The target is xanthine-guanine phosphoribosyltransferase from Oleidesulfovibrio alaskensis.

Target sequence: MADPDRYNKMFPVSWEQLHRDTRALSWRLMERGPFKGIVAITRGGLVPAAILARELEVRLVDTICIASYDWKSQGGISVLKGVEGDGEGWLIVDDLVDTGTTARAVREMLPKAHFATVYAKPSGRPVVDTYITEVSQDTWILFPWDSEIQYVQPLVNRRQEG

Starting antibody Fv, numbered sequentially along each chain: VH: EVKLLESGGGLVQPGGSQKLSCAASGFIFTFYWMSWVRQAPGKGLEWIGEIGEDGDEINYTPSLKDKFIISRDNAKNTLYLQMSKVRSEDTALYYCARDSFISKFYWGQGTTLTVSS VL: DIVMTQAAFSNPVTLGTSASISCRSSKSIENEYGVYLLYWYLQKPGQSPQLLIYQLFRRFSGVPDRFSSSGSGTDFTLRISRVEAEDVGVYYCAQNYEGPRTFGGGTKLEIK

All structures and binding outcomes here are computed predictions, with no measurements behind them.

## Design 1: heavy-chain Ser100Gly

With heavy-chain Ser100Gly, the modelled complex seems more tightly bound. In CDR-H3, the serine hydrogen-bonds to Glu108 on a target helix, whereas glycine only grazes it. Heavy-chain Ser103 now bonds to Glu108 through both backbone and side chain, and heavy-chain Ile102 reaches target Ala105, although a few packing contacts go elsewhere. Removing the side chain probably lets the loop settle against the helix. This becomes the working design.

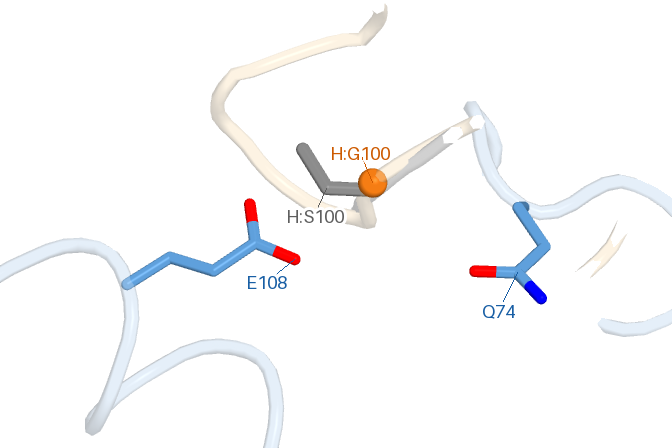
Heavy-chain Ser100Gly beside target Gln74 and Glu108, with the old side chain gray, the new one orange and target residues blue. In every panel, a dashed line is a polar contact in that particular model; the text goes by what most predictions agree on, which may be fewer bonds.

## Design 2: heavy-chain Trp33Thr

What heavy-chain Trp33Thr produces is essentially unaltered predicted binding. The CDR-H1 tryptophan lies against target Lys72, Ser73 and Gln74; threonine keeps the Gln74 contact and hydrogen-bonds to Ser73. Heavy-chain Asp99 gains a salt bridge to target Lys72, while heavy-chain Ser103 loses its bonds to target Glu108. Gains and losses appear to cancel, and the working design keeps tryptophan.

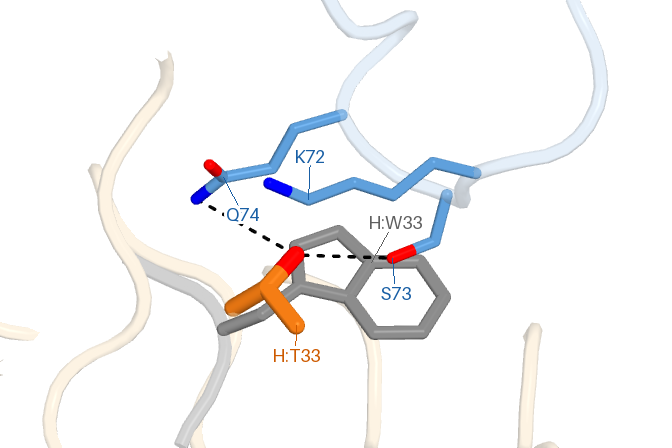
Heavy-chain Trp33Thr with target Lys72, Ser73 and Gln74.

## Design 3: light-chain Val35His

Due to light-chain Val35His, the predicted interaction is severely undermined. Valine in CDR-L1 rests against Ser78 on a target strand. Histidine meets target Leu80 instead, and light-chain Gln55 loses its hydrogen bond to the backbone of target Ile77. The larger, more polar ring may disturb the close fit along this strand. Valine stays.

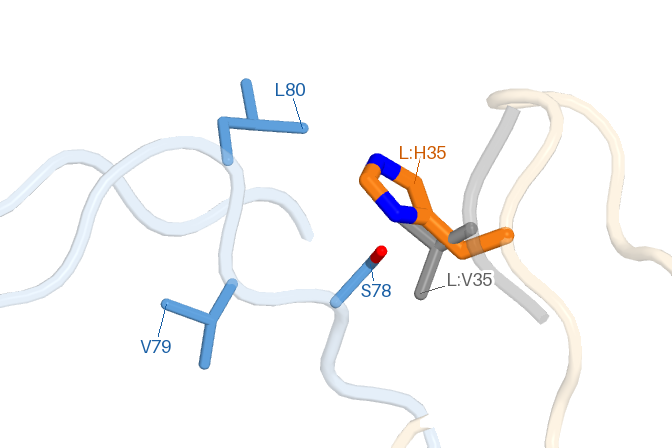
Light-chain Val35His with target Ser78, Val79 and Leu80.

## Design 4: light-chain Asn31Lys

Under light-chain Asn31Lys, the predicted affinity moves sharply downward. This CDR-L1 asparagine touches target Tyr69 and hydrogen-bonds to target Ser78, but lysine finds no lasting partner. Light-chain Tyr33 also loses contact with target Ala67. A long, charged side chain seems poorly accommodated here, and the edit is dropped.

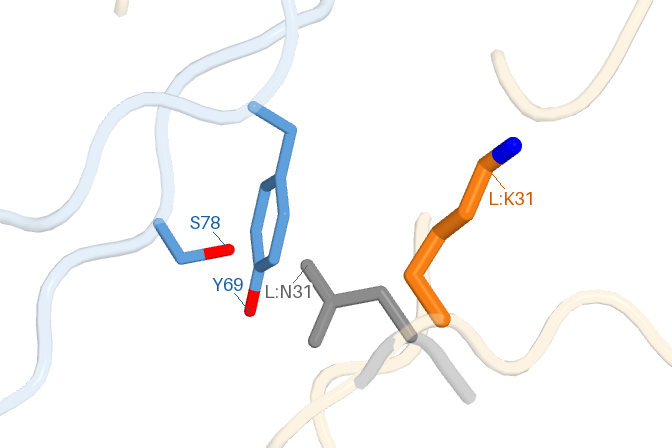
Light-chain Asn31Lys with target Tyr69 and Ser78.

## Design 5: light-chain Ser61Tyr

With light-chain Ser61Tyr, the complex seems more tightly bound in the prediction. Serine at this CDR-L2 position touches only target Pro111, while tyrosine spans both Pro111 and Asp86, two target loop residues. Aromatic rings sit well against proline, and the broader contact plausibly explains the gain. Tyr61 joins Gly100 in the working design.

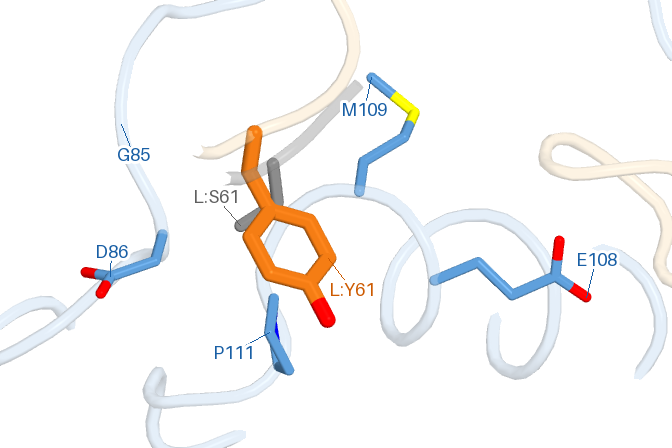
Light-chain Ser61Tyr with target Gly85, Asp86, Glu108, Met109 and Pro111.

## Design 6: heavy-chain Ile102Leu, light-chain Asn31Thr/Tyr61Gln

What heavy-chain Ile102Leu and light-chain Asn31Thr/Tyr61Gln produce is much weaker predicted binding. Beforehand, Ile102 nestles among target Ile77, Ala105, Glu108 and Met109, Asn31 bonds to target Ser78, and Tyr61 covers target Asp86 and Pro111. Afterward the antibody cannot be placed reliably, so there are no new contacts to interpret and no way to single out one edit. The working design is unchanged.

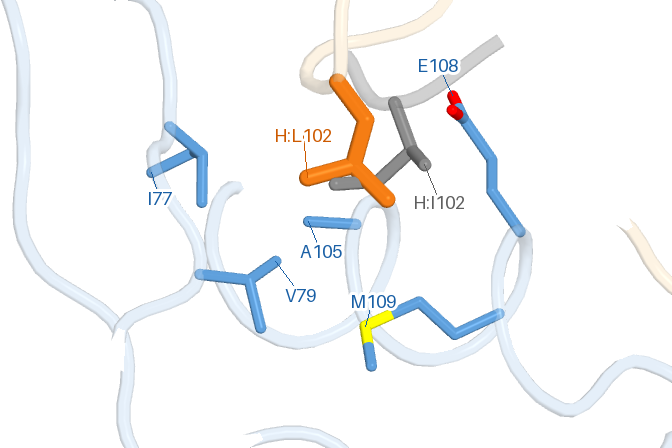
Heavy-chain Ile102Leu with target Ile77, Val79, Ala105, Glu108 and Met109.

## Design 7: light-chain Glu32Ile/Arg58His/Tyr61Ser

Due to light-chain Glu32Ile/Arg58His/Tyr61Ser, the modelled interaction is undermined. Position 32 makes no stable contact either way. In CDR-L2, Arg58 hydrogen-bonds to the backbone of target Val79 and Leu80, and histidine retains only the Val79 bond. Ser61 touches target Asp86 but loses Pro111. Reversing the earlier tyrosine gain is a likely contributor, though the edits are not separated here. None is kept.

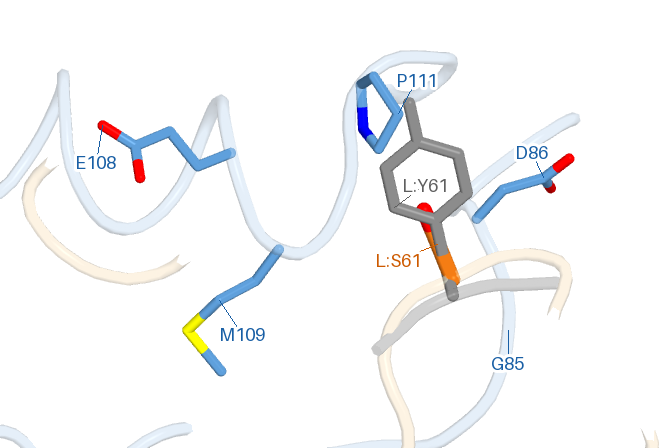
Light-chain Tyr61Ser with target Gly85, Asp86, Glu108, Met109 and Pro111.

## Design 8: heavy-chain Phe31Trp/Gly100Ser/Phe101Glu

Under heavy-chain Phe31Trp/Gly100Ser/Phe101Glu, the predicted affinity hardly moves. Trp31 preserves the packing against target Arg104, Pro126 and Val127, but not the backbone bond to Arg104. Ser100 regains its bond to target Glu108, while the backbones of heavy-chain residues 101 and 102 lose theirs. Glu101 gives up the phenylalanine's contacts with target Gln74 and Ile77 and forms a salt bridge with Arg104. That charge pair may offset the losses, but the working design stays as it is.

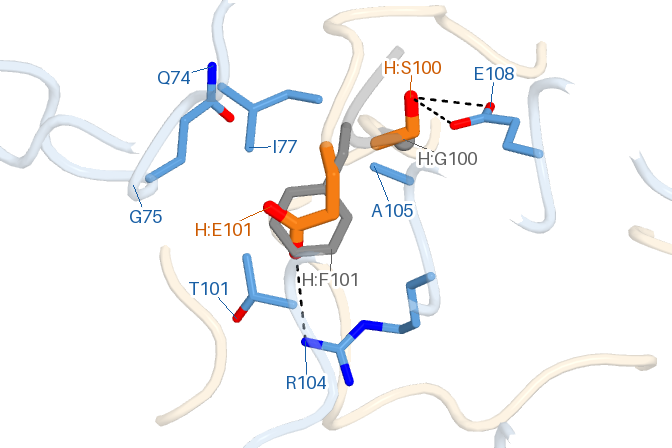
Heavy-chain Phe101Glu and Gly100Ser with target Gln74, Gly75, Ile77, Thr101, Arg104, Ala105 and Glu108.

## Design 9: light-chain Tyr33Asp/Arg58His/Tyr97Ile

With light-chain Tyr33Asp/Arg58His/Tyr97Ile, the computed complex seems more tightly bound. Tyr33 in CDR-L1 contacts target Ala67 and the Ser68 backbone; the shorter aspartate instead hydrogen-bonds to target Ser78, whose hydroxyl suits a carboxylate. His58 again loses the target Leu80 bond and keeps Val79, now also touching Lys81. In CDR-L3, Tyr97 only brushes target Trp71, whereas Ile97 bonds to it through its backbone.

Light-chain Tyr54 also gains contact with target Val79, and light-chain Arg101 bonds to target Gln74. His58 has now appeared in both a loss and a gain, so the credit belongs to the combination. All three edits enter the working design.

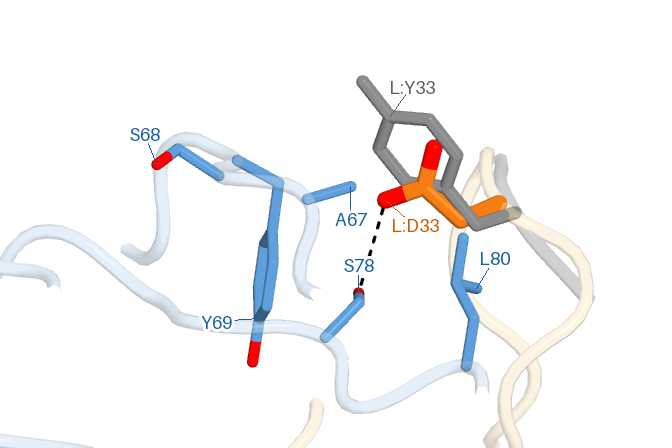
Light-chain Tyr33Asp with target Ala67, Ser68, Tyr69, Ser78 and Leu80.

## Design 10: heavy-chain Gly100His

What heavy-chain Gly100His produces is weaker predicted binding. Unlike glycine, histidine presses against target Glu108 and hydrogen-bonds to it, and heavy-chain Arg98 adds a salt bridge there. However, heavy-chain Phe101 and Ile102 lose their backbone bonds to Glu108, and Ile102 leaves target Ala105. As with serine, a side chain at position 100 seems to compete with the loop's own grip on the helix. Glycine stays.

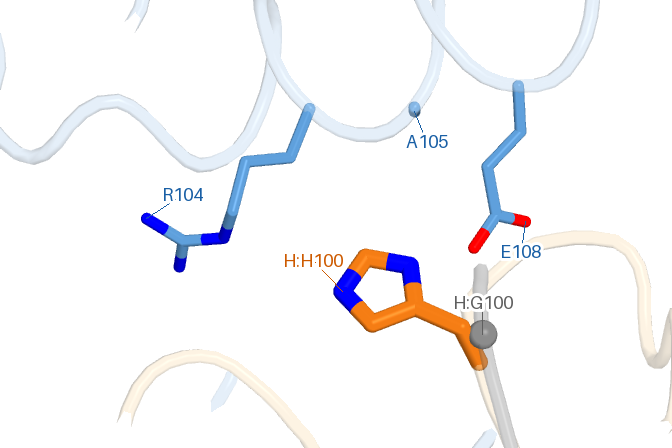
Heavy-chain Gly100His with target Arg104, Ala105 and Glu108.

## Design 11: heavy-chain Tyr32Phe/Ile102Glu, light-chain Arg101Pro

Due to heavy-chain Tyr32Phe/Ile102Glu and light-chain Arg101Pro, the predicted interaction is badly undermined. Position 32 is marginal with either ring. Ile102 fits against target Ala105, Glu108 and Met109, but glutamate loses that packing and brings a negative charge close to Glu108. Pro101 in CDR-L3 gives up the arginine's contacts with target Trp71 and Gln74. Both charge repulsion and lost contacts could contribute, and none of the edits is carried forward.

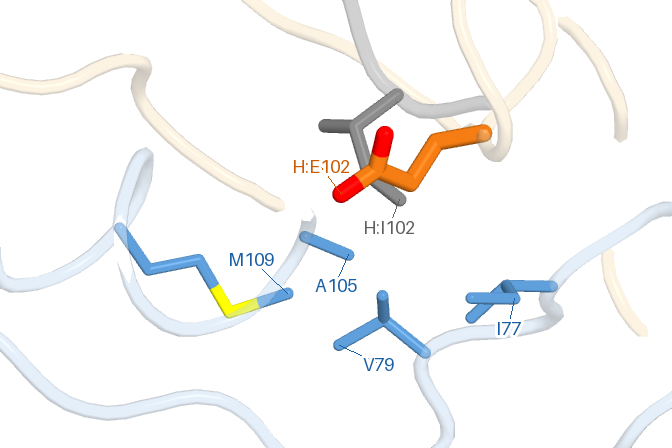
Heavy-chain Ile102Glu with target Ile77, Val79, Ala105 and Met109, the old binder laid onto the new pose.

## Design 12: heavy-chain Trp33Asp/Ser103Pro, light-chain Tyr61Asn

Under heavy-chain Trp33Asp/Ser103Pro and light-chain Tyr61Asn, the expected affinity moves far downward. Asp33 loses the tryptophan's contacts with target Ser73 and Gln74. Pro103, lacking an amide hydrogen, cannot donate a backbone bond to target Glu108 as serine can. Asn61 still touches target Asp86 and Pro111 and adds Gly85. Heavy-chain Phe101 shifts from target Thr101 and Arg104 toward Val79 and Met109, suggesting that CDR-H3 is displaced, though no single edit can be blamed. All three are dropped.

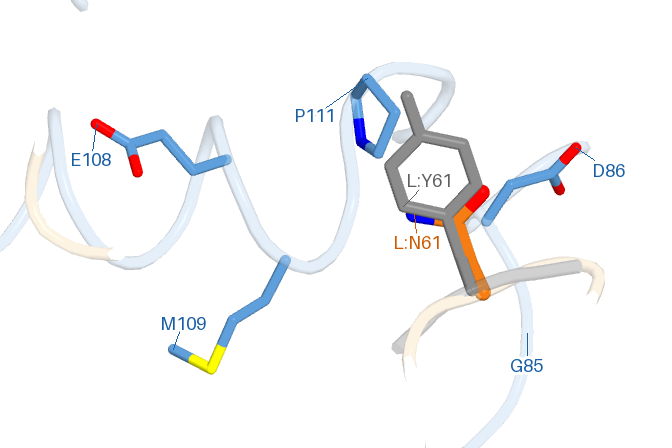
Light-chain Tyr61Asn with target Gly85, Asp86, Glu108, Met109 and Pro111.

## Design 13: light-chain Gln55Ile

With light-chain Gln55Ile, the modelled complex seems more loosely bound. This CDR-L2 glutamine hydrogen-bonds to the backbone of target Ile77 and Val79, as an amide can along an exposed strand edge. Isoleucine merely leans against Val79, and light-chain Tyr54 loses its own contact there. Despite their hydrophobic side chains, these target residues apparently need a polar partner for their backbone. Glutamine stays.

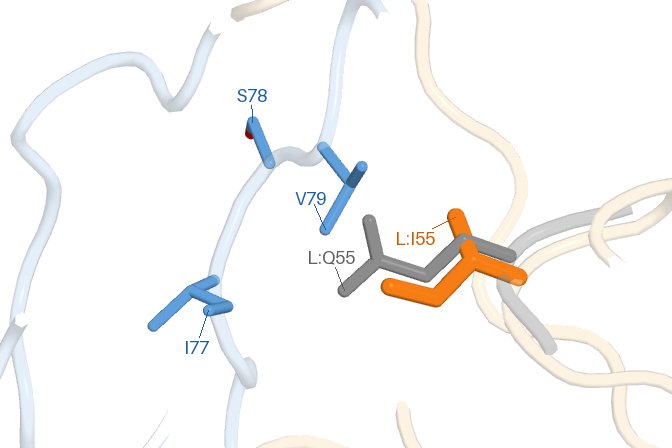
Light-chain Gln55Ile with target Ile77, Ser78 and Val79.

## Design 14: heavy-chain Gly100Ile, light-chain Gly99Gln/Arg101Tyr

What heavy-chain Gly100Ile and light-chain Gly99Gln/Arg101Tyr produce is weaker computed binding. Ile100 lies against target Glu108, and heavy-chain Phe101 again loses its backbone bond there. Gln99 lacks even the glycine's faint contact with target Trp71 and Lys72. Tyr101 only skims target Gln74, losing the arginine's hydrogen bond and its contact with Trp71. The result fits crowding at position 100, but the CDR-L3 losses may matter as much. The working design is retained.

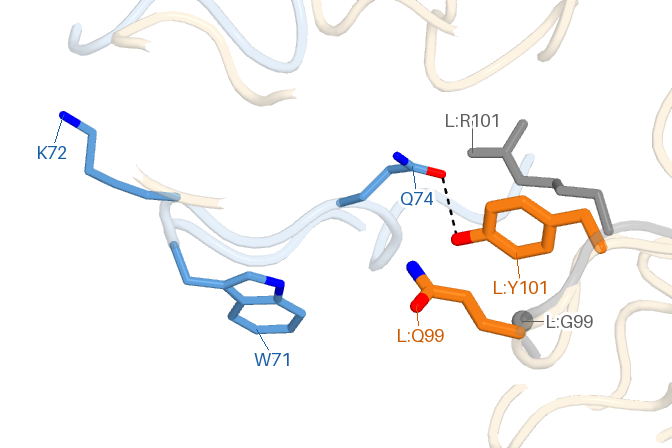
Light-chain Arg101Tyr and Gly99Gln with target Trp71, Lys72 and Gln74.

## Design 15: heavy-chain Phe101Ser

Due to heavy-chain Phe101Ser, the predicted interaction is hardly disturbed. Serine loses the ring's contacts with target Thr101 and Arg104 but keeps Ile77, Ala105 and the backbone bond to Glu108. Heavy-chain Phe31 also loses its backbone bond to Arg104. Together with the glutamate variant, this suggests that the ring is dispensable, however extensive its packing looks. With no gain, phenylalanine stays.

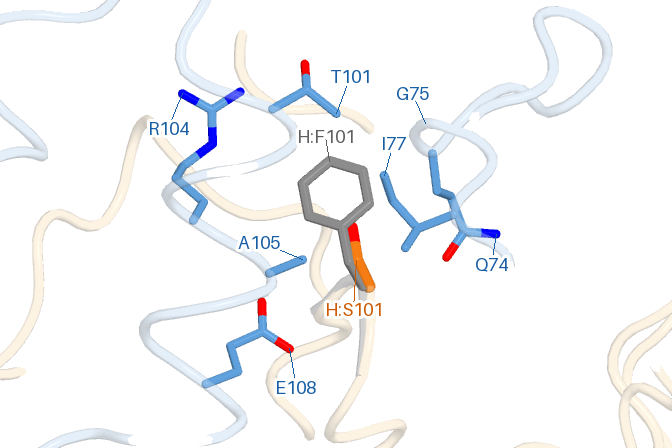
Heavy-chain Phe101Ser with target Gln74, Gly75, Ile77, Thr101, Arg104, Ala105 and Glu108.

## Design 16: light-chain Asn31Leu

Under light-chain Asn31Leu, the predicted affinity stays about level. Leucine trades the hydrogen bond to target Ser78 for contact with target Tyr69, while small gains and losses appear elsewhere. The bond is therefore replaceable in this design, and lysine's earlier cost more likely reflects its charge or length. The edit is not adopted.

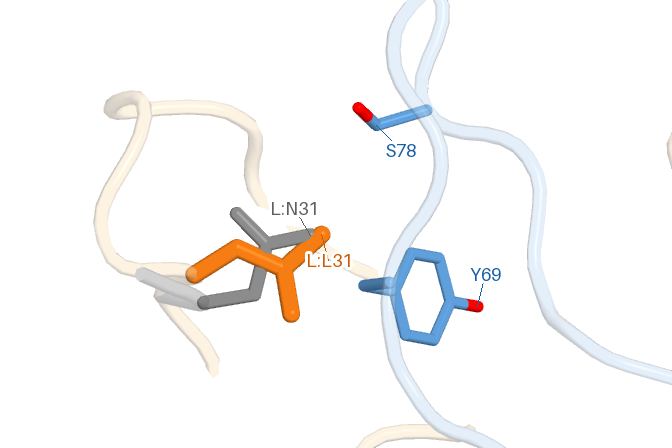
Light-chain Asn31Leu with target Tyr69 and Ser78.

## What this target wants

The best design overall is design 9, carrying heavy-chain Ser100Gly and light-chain Tyr33Asp/Arg58His/Ser61Tyr/Tyr97Ile. It is predicted to bind much more tightly than the start, with a confidently modelled interface.

Final sequence: VH: EVKLLESGGGLVQPGGSQKLSCAASGFIFTFYWMSWVRQAPGKGLEWIGEIGEDGDEINYTPSLKDKFIISRDNAKNTLYLQMSKVRSEDTALYYCARDGFISKFYWGQGTTLTVSS VL: DIVMTQAAFSNPVTLGTSASISCRSSKSIENEDGVYLLYWYLQKPGQSPQLLIYQLFHRFYGVPDRFSSSGSGTDFTLRISRVEAEDVGVYYCAQNIEGPRTFGGGTKLEIK

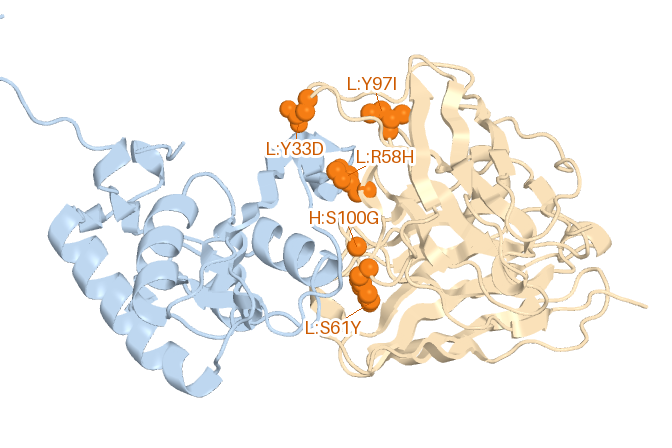
The whole final complex, target pale blue and binder pale orange, with side chains that differ from the start as orange spheres.

At the target helix, the predictions favor glycine at heavy-chain 100, leaving the backbone of residues 101 to 103 free to bond to target Glu108. Heavy-chain Ile102 supplies hydrophobic packing against target Ala105 and Met109. Bulk at heavy-chain 100 is disfavored, and glutamate at 102 and proline at 103 warrant caution, although each appears only with other edits.

Along target Ile77 to Lys81, the predictions favor a hydrogen-bonding amide at light-chain 55, a compact valine at 35, and a neutral asparagine or leucine at 31. Isoleucine, histidine and lysine, respectively, are the replacements to avoid. Light-chain Tyr61 is favored over serine against target Asp86 and Pro111. Light-chain Asp33, His58 and Ile97 are supported as a set, and light-chain Arg101 seems worth keeping beside target Trp71 and Gln74. There is more freedom at heavy-chain 33 and 101, where threonine and serine, respectively, replace large rings with little change in predicted binding.